# A nanobody against a Streptomyces I36 peptidase inhibitor

How can a binder cover aromatic rings while also satisfying the acidic and polar groups beside them? That is the problem posed by a patch of strands and loops on this Streptomyces protein of peptidase inhibitor family I36. Every structure and binding effect here comes from computation, not experiment.

Target: MNTRRLLRAAAAAGIVVSAVAMGTGSAGAAEKDGWLTSGEFGLFCFQNQGNSVFDLYLHDDNFSNDYFKGSQSCAGHTTNDWTESYLNLDTYEWSVHTDSNGNGTDGFIPAGYRGDASSNFRNTISSAYLN

Starting nanobody: QVQLQQSGGGLVQAGGSLRLSCAASGRTDSIYFTGWFRQAPGKEREFVGGISGSSGRTTYADSVRGRFTISRDDAKATVYLQMNSLKPEDTAVYYCATLSVPGGVREPENYDIWGQGTQVTVSS

Here is the predicted structure of the unmutated complex.
């Protein structure tokens, strides 16, 4: 089982778990650094996985305090309501939502899939969750 | 191609329960998401809930959360809608539908294949 799913199960049970990814010989758990790596879910500010990426490893309830990183033209802009395409390099499905805290309308993106956000999701995504 | 056959439904007293079934046939390995929608007379079709073919994760409209449960039986290629604590406002024709591509699951216009519909009537 993926460590992230174990953390989610423990949080649902109200248990404080210190079994965070131990960073074992890898910086691969370094989410939100503007580099989409294997095991992460990527949300891009341009279509066709273009320009800056908001890279996620754990779910995110509210994009409003998150910003694109790196040196491309969307860098420094909030990721909230600023996604035009996606690439799921995770082994798990992710869901995306148009309001914070998983509210609004839902979209489901299976592992390994990429595409442009549909009209209902283009520049409206505000939260995302590991399924 | 996928075909959907619905069963269940009927008349039930408020507070009662019903289970609807949506049996898929054909190329069922192409089903990404199965959604349930409902349409009351004079109203637009509205999302009720659904289940991912990939993860088995479910999502529900706020009006039914906590009362309705969606499950699947992969061996039978069947999705179920268990409706508990039914209210007169749940009276509608219920439809199941499937998505064959990733996308938004609450918008009826995204769904490719629709079941024939079944009437649910909840008396007060």
């Amino acid at each position: 089982m993926n460590t992230r799913r174990l953390l989610r199960a423990a949080a649902a049970a109200g248990i404080v778990v210190s079994a965070v990814a131990m960073g074992t010989g890898s910086a691969g758990a370094a989410e939100k650094d503007g580099w989409l790596t294997s095991g992460e879910f990527g949300l891009f500010c341009f279509q066709n996985q273009g320009n800056s990426v908001f890279d996620l490893y754990l779910h995110d309830d509210n994009f409003s305090n998150d910003y694109f990183k790196g040196s491309q033209s969307c860098a420094g802009h909030t990721t909230n309501d600023w996604t035009e395409s996606y690439l799921n390099l995770d082994t798990y499905e992710w869901s995306v939502h148009t309001d914070s805290n998983g509210n609004g309308t839902d979209g489901f993106i299976p592992a390994g899939y990429r595409g442009d956000a549909s009209s209902n999701f283009r520049n409206t995504i505000s939260s995302a969750y590991l399924n | 191609q996928v075909q959907l056959q619905q069963s269940g439904g009927g008349l039930v007293q408020a507070g009662g329960s019903l289970r609807l079934s949506c049996a898929a046939s054909g190329r069922t390995d192409s089903i990404y998401f199965t959604g349930w929608f409902r349409q009351a007379p004079g109203k637009e079709r509205e999302f009720v809930g659904g289940i991912s073919g990939s993860s088995g994760r479910t999502t529900y409209a706020d009006s039914v959360r906590g009362r309705f449960t969606i499950s699947r039986d992969d061996a039978k290629a069947t999705v179920y809608l268990q409706m508990n604590s039914l209210k007169p406002e749940d009276t509608a024709v219920y439809y199941c539908a499937t998505l064959s591509v990733p996308g938004g699951v609450r918008e009826p216009e995204n769904y490719d294949i629709w079941g024939q519909g079944t009437q649910v009537t909840v008396s007060s």

Numbering is sequential along each chain, not an antibody scheme. Mutations are always in the binder, and the residues they contact belong to the target. Each candidate is built on and compared with the incumbent, the best design so far.

## The CDR2 loop

In CDR2, S54 rests on target P110, and R57 lies against F108 and N131, near positively charged R8. E109 in CDR3 has no steady partner. How would you describe the impact of S54->N + R57->E + E109->R on binding?

Prediction: strongly negative. No reliable pose emerges, so the cause cannot be traced to one mutation.

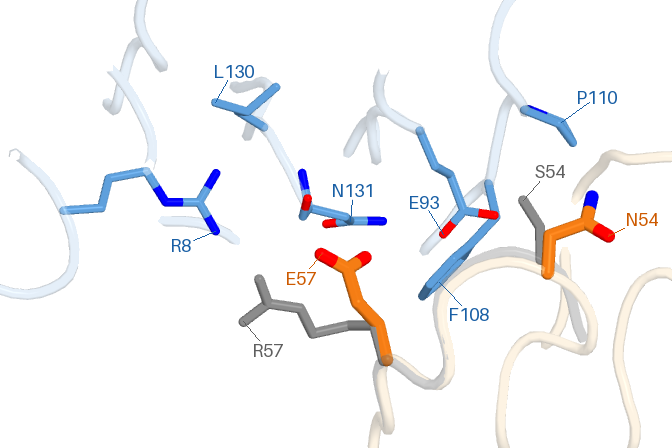
R57->E and S54->N overlaid on the earlier pose near R8, F108 and P110, with old side chains gray, new ones orange and target residues blue. Throughout, dashed lines are the polar contacts of just the one model drawn; the description keeps to bonds found in a majority of the models.

Binder S54 touches P110, while S55 hydrogen-bonds to E93. Is S54->V + S55->G better, worse or a tie?

Prediction: far worse, with no dependable placement. Glycine has no hydroxyl to offer target E93, which may contribute.

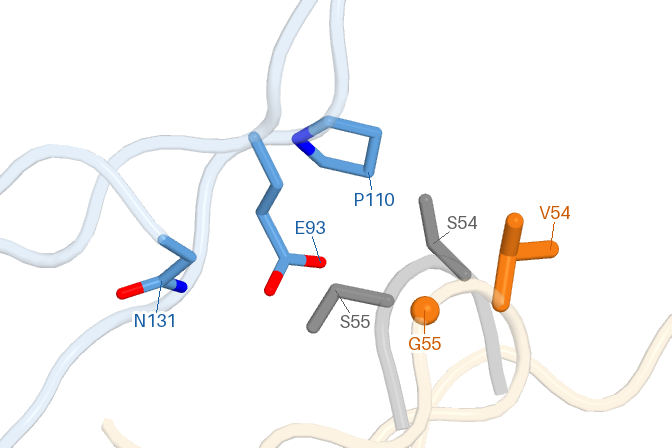
S54->V and S55->G overlaid on the earlier pose beside E93 and P110.

Binder R57 contacts F108 and N131, close to R8. Is the interaction likely to be reinforced by R57->M alone?

Prediction: yes, and this becomes the incumbent. Methionine keeps both contacts, probably supplying arginine's long, flexible reach without repelling target R8. Elsewhere, binder N110 gains a hydrogen bond to N120, and binder P102 leaves P110.

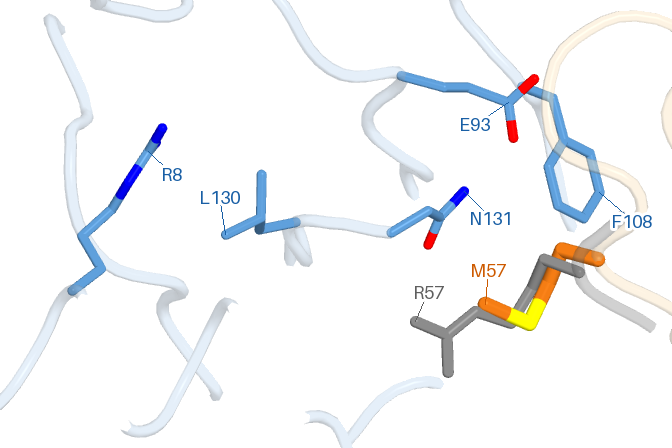
R57->M with R8, F108 and N131.

## CDR3 and its neighbors

Binder M57 lies on F108 and N131, P102 rests on Y113, and E107 hydrogen-bonds to T105 and touches N120. Would M57->L + P102->F + E107->S impair recognition?

Prediction: yes, severely. The complex has no convincing arrangement, and any of the three could be responsible.

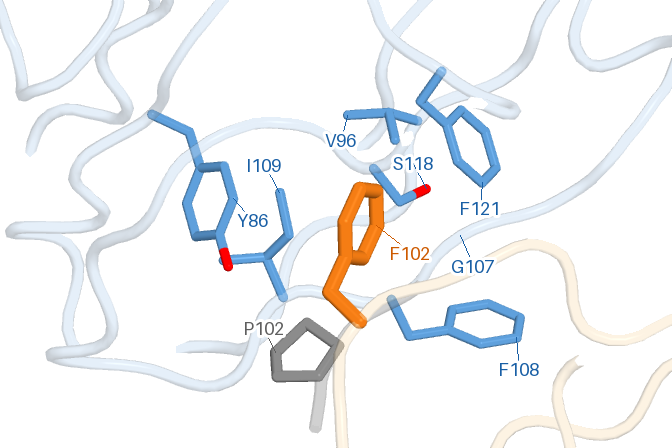
P102->F among Y86, F108, I109 and F121.

Y32 in CDR1 hydrogen-bonds to Y113, which binder P102 also touches. Binder G104 only grazes D106, S118, N120 and F121. What is the impact of Y32->T + P102->D + G104->D?

Prediction: very negative, and the pose is uncertain. Trading proline's nonpolar ring for a charge may be costly, though that change is not isolated.

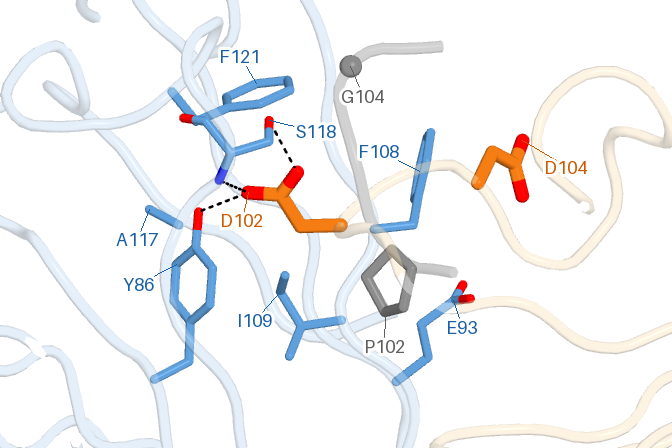
P102->D and G104->D near Y86, F108, S118 and F121.

Binder S55 bonds to E93. V105 pairs its backbone with D106 and touches F108, while R106 contacts T105 and forms a salt bridge with D106. How would you tag S55->D + V105->N + R106->G?

Prediction: much worse, without a trustworthy pose. Placing an acid beside target E93 and removing the salt bridge are both plausible causes.

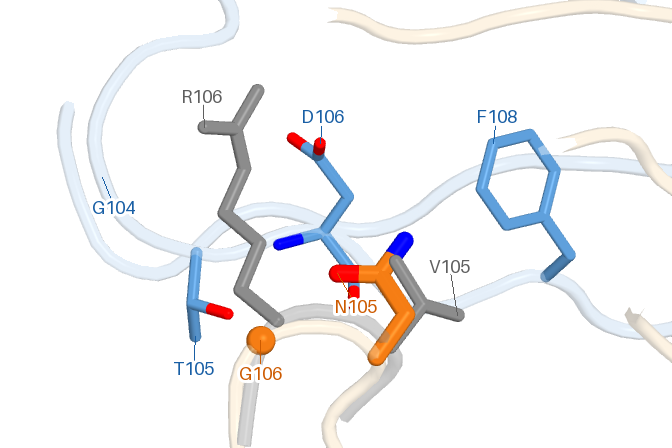
V105->N and R106->G overlaid on the earlier pose by T105, D106 and F108.

Binder E107 hydrogen-bonds to T105 and sits against N120. Would E107->H reinforce the interaction?

Prediction: no, it is greatly undermined. Histidine finds no lasting partner, and binder P102 loses Y113. In this incumbent, glutamate seems to anchor CDR3 to the target's T105 and N120.

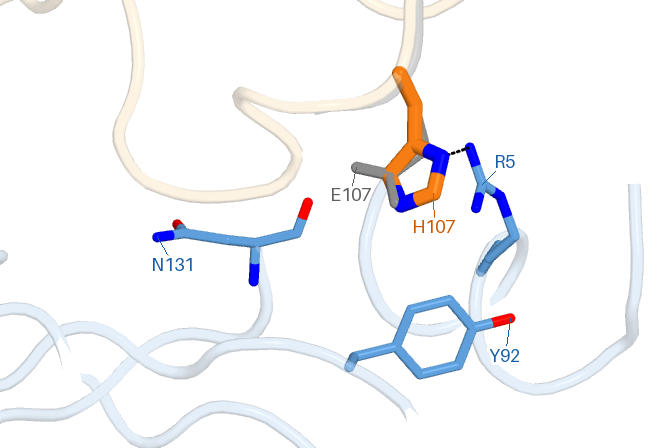
E107->H, with the old binder laid onto the new pose, and R5, Y92 and N131 drawn.

Binder P102 touches Y113, and R106 contacts T105 and ion-pairs with D106. True or false: P102->F + R106->T impairs recognition.

Prediction: true. Phenylalanine meets P110 and Y113 and makes a backbone hydrogen bond with S118, but threonine retains only T105. The salt bridge disappears, as do hydrogen bonds from binder E107 and N110. These polar losses probably outweigh the gains.

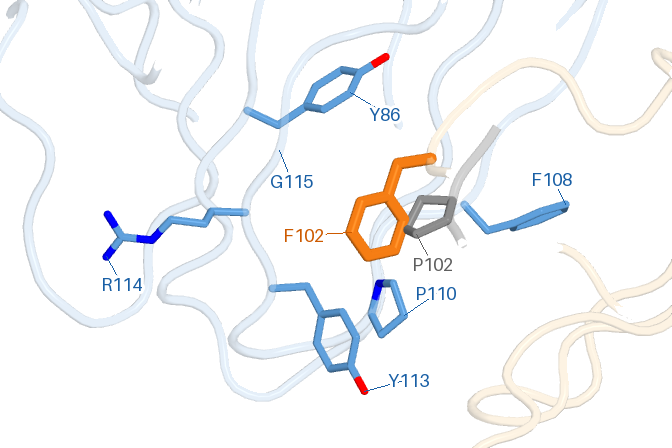
P102->F with F108, P110 and Y113.

## Around the target's two acids

In CDR2, S55 hydrogen-bonds to E93, while T59 hydrogen-bonds to D106 and touches F108. How does S55->H + T59->H affect binding?

Prediction: very badly, leaving no credible pose. The rings may be too bulky for one or both sites.

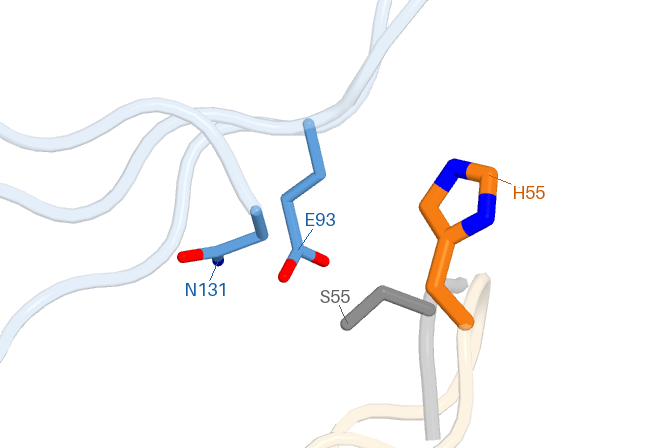
S55->H overlaid on the earlier pose next to E93 and N131.

Binder Y32 bonds to Y113, S52 bonds to E93, and S54 touches P110. Better, worse or tie for Y32->K + S52->G + S54->L?

Prediction: far worse. The nanobody is not placed reliably, and a lost hydrogen bond to target E93 is one possible reason.

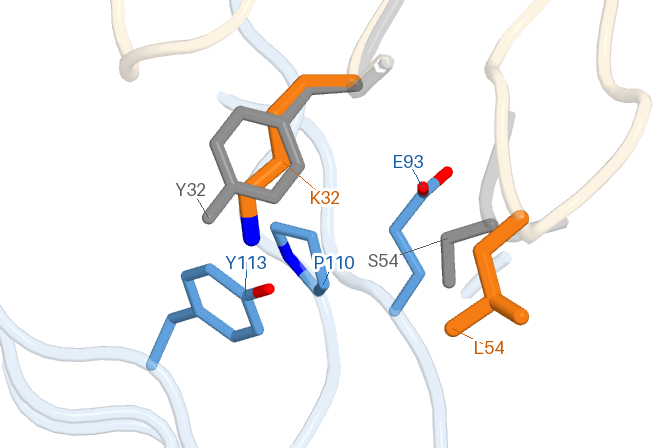
Y32->K and S54->L overlaid on the earlier pose near E93, P110 and Y113.

Binder T59 bonds to D106 and touches F108. G103 in CDR3 merely brushes D106, G107, F108, S118 and F121. Is T59->L + G103->D likely to strengthen the interaction?

Prediction: yes, and both mutations join the incumbent. Leucine simply rests on D106. Aspartate hydrogen-bonds to Y86 and to S118, including its backbone, and contacts F121. Binder P102 gains I109, P110 and a backbone bond with F108, while E107 loses its bond to T105. Aspartate plausibly fills an underused polar niche, but the two mutations are not tested separately.

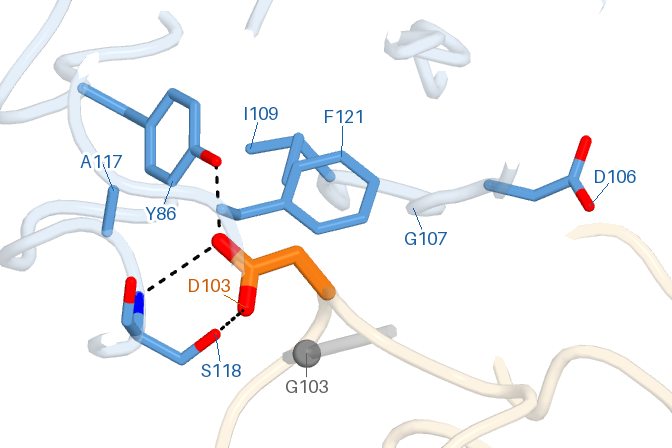
G103->D among Y86, S118 and F121.

F33 in CDR1 lies on F108, S54 now bonds to E93, and D103 engages Y86, S118 and F121. Would recognition suffer from F33->M + S54->N + D103->N?

Prediction: yes, badly, with no firm pose. Losing the aromatic ring or the carboxylate could matter, as could lengthening binder residue 54.

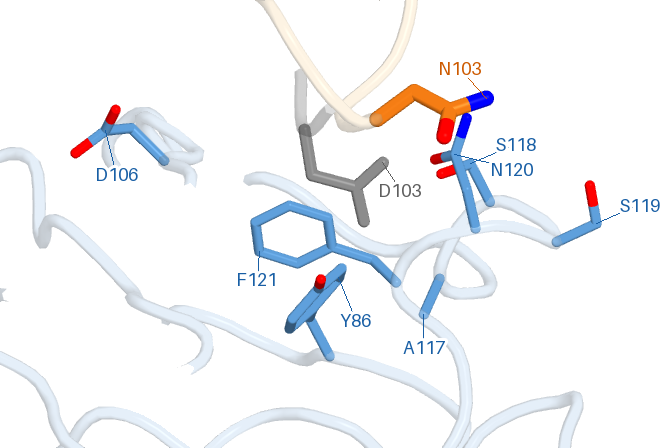
D103->N overlaid on the earlier pose near Y86, S118 and F121.

## The central strand and its flanking loops

Binder Y32 rests on P110 and Y113, G104 makes a backbone hydrogen bond with D106, and E107 touches N120. What is the impact of Y32->N + G104->D + E107->H?

Prediction: positive, and all three are carried forward. N32 bonds to the backbone of target F108. D104 bonds to T105 and contacts N120 and F121, while H107 again has no steady partner. Binder D103 swaps its bond to Y86 for one to N120. P102 now packs against F108 but loses that backbone bond and P110.

D104 appears to take over glutamate's former job, which could explain why E107->H is tolerated here. G104->D also appeared in an earlier losing combination, so context evidently matters.

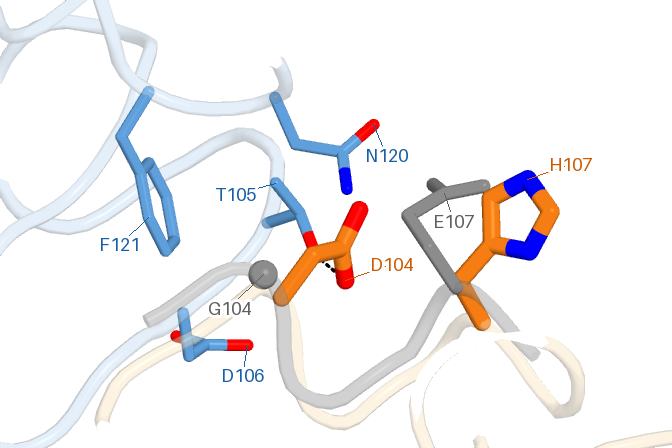
G104->D and E107->H with T105, N120 and F121.

Binder M57 covers F108 and N131, and P102 meets F108, I109 and Y113. V105 pairs with D106 and touches F108. Which tag fits M57->H + P102->L + V105->N?

Prediction: worse by a wide margin, with no clear pose. Disturbing three nonpolar contacts on target F108 at once is a likely cause.

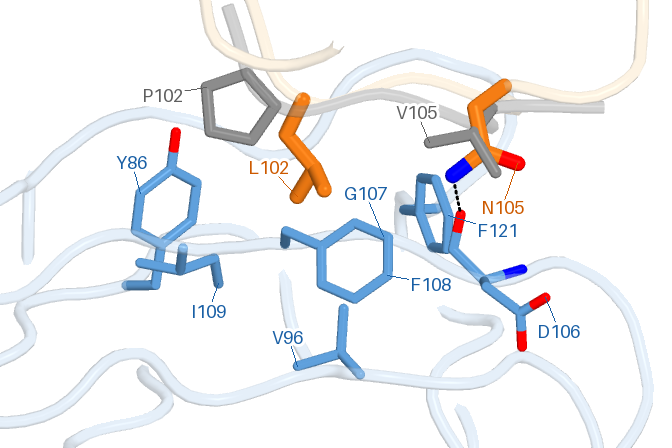
P102->L and V105->N around D106, F108 and I109.

Binder S55 bonds to E93, and D104 bonds to T105 while touching N120 and F121. Would S55->Y + D104->W reinforce binding?

Prediction: no, it is sharply weakened. Tyrosine bonds to R5 and the N131 backbone and meets Y92, but no longer hydrogen-bonds to E93. Tryptophan adds T98, T124 and a bond to the N120 backbone, but loses the bond to T105. Binder P102, D103 and R106 each shed a contact, suggesting that the large rings unsettle CDR3.

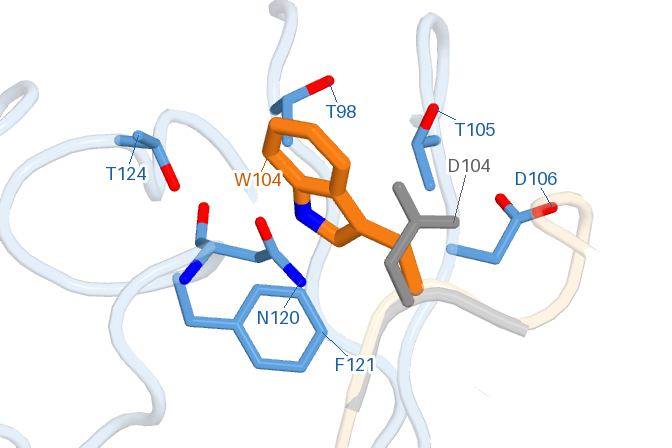
D104->W among T98, T105, N120, F121 and T124.

Binder F33 lies on F108 and L59 on D106. True or false: F33->Y + L59->F impairs recognition.

Prediction: true, markedly. Both rings contact target F108, but binder S52 and M57 lose it, and neither residue 59 nor V105 still packs on D106. Crowding around F108 may be to blame.

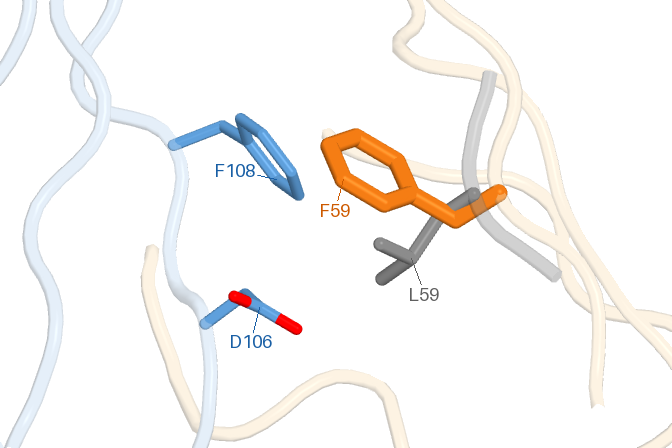
L59->F beside D106 and F108.

## What the target asks of a binder

The best design carries Y32->N + R57->M + T59->L + G103->D + G104->D + E107->H. It is predicted to bind far better than the starting nanobody, with a confidently modelled interface.

Final nanobody: QVQLQQSGGGLVQAGGSLRLSCAASGRTDSINFTGWFRQAPGKEREFVGGISGSSGMTLYADSVRGRFTISRDDAKATVYLQMNSLKPEDTAVYYCATLSVPDDVRHPENYDIWGQGTQVTVSS

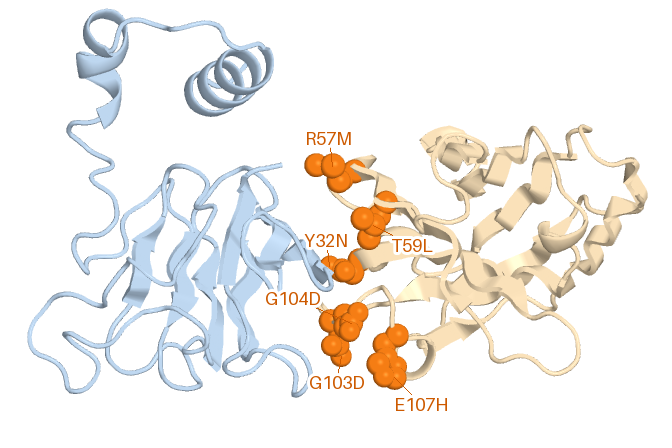
The final complex, with the target pale blue, the binder pale orange and mutated side chains as orange spheres.

The predictions favor a close, mostly nonpolar ring around target F108, supplied by binder F33, M57, P102 and V105, with N32 bonding to its backbone. Target E93 suits the small hydroxyls of S52 and S55. Target D106 is held by the V105 backbone, the positive charge of R106 and packing from L59. The target's T105, S118 and N120 call for hydrogen-bond partners, provided by short acids at binder 103 and 104 and by N110.

The predictions argue against a positive charge at binder 57, near target R8, and against removing the E107 anchor without a substitute. Extra bulk at binder 55, 59 or 104, and any replacement of P102, appear only in losing candidates. Those all combine mutations, so these last cautions are tentative.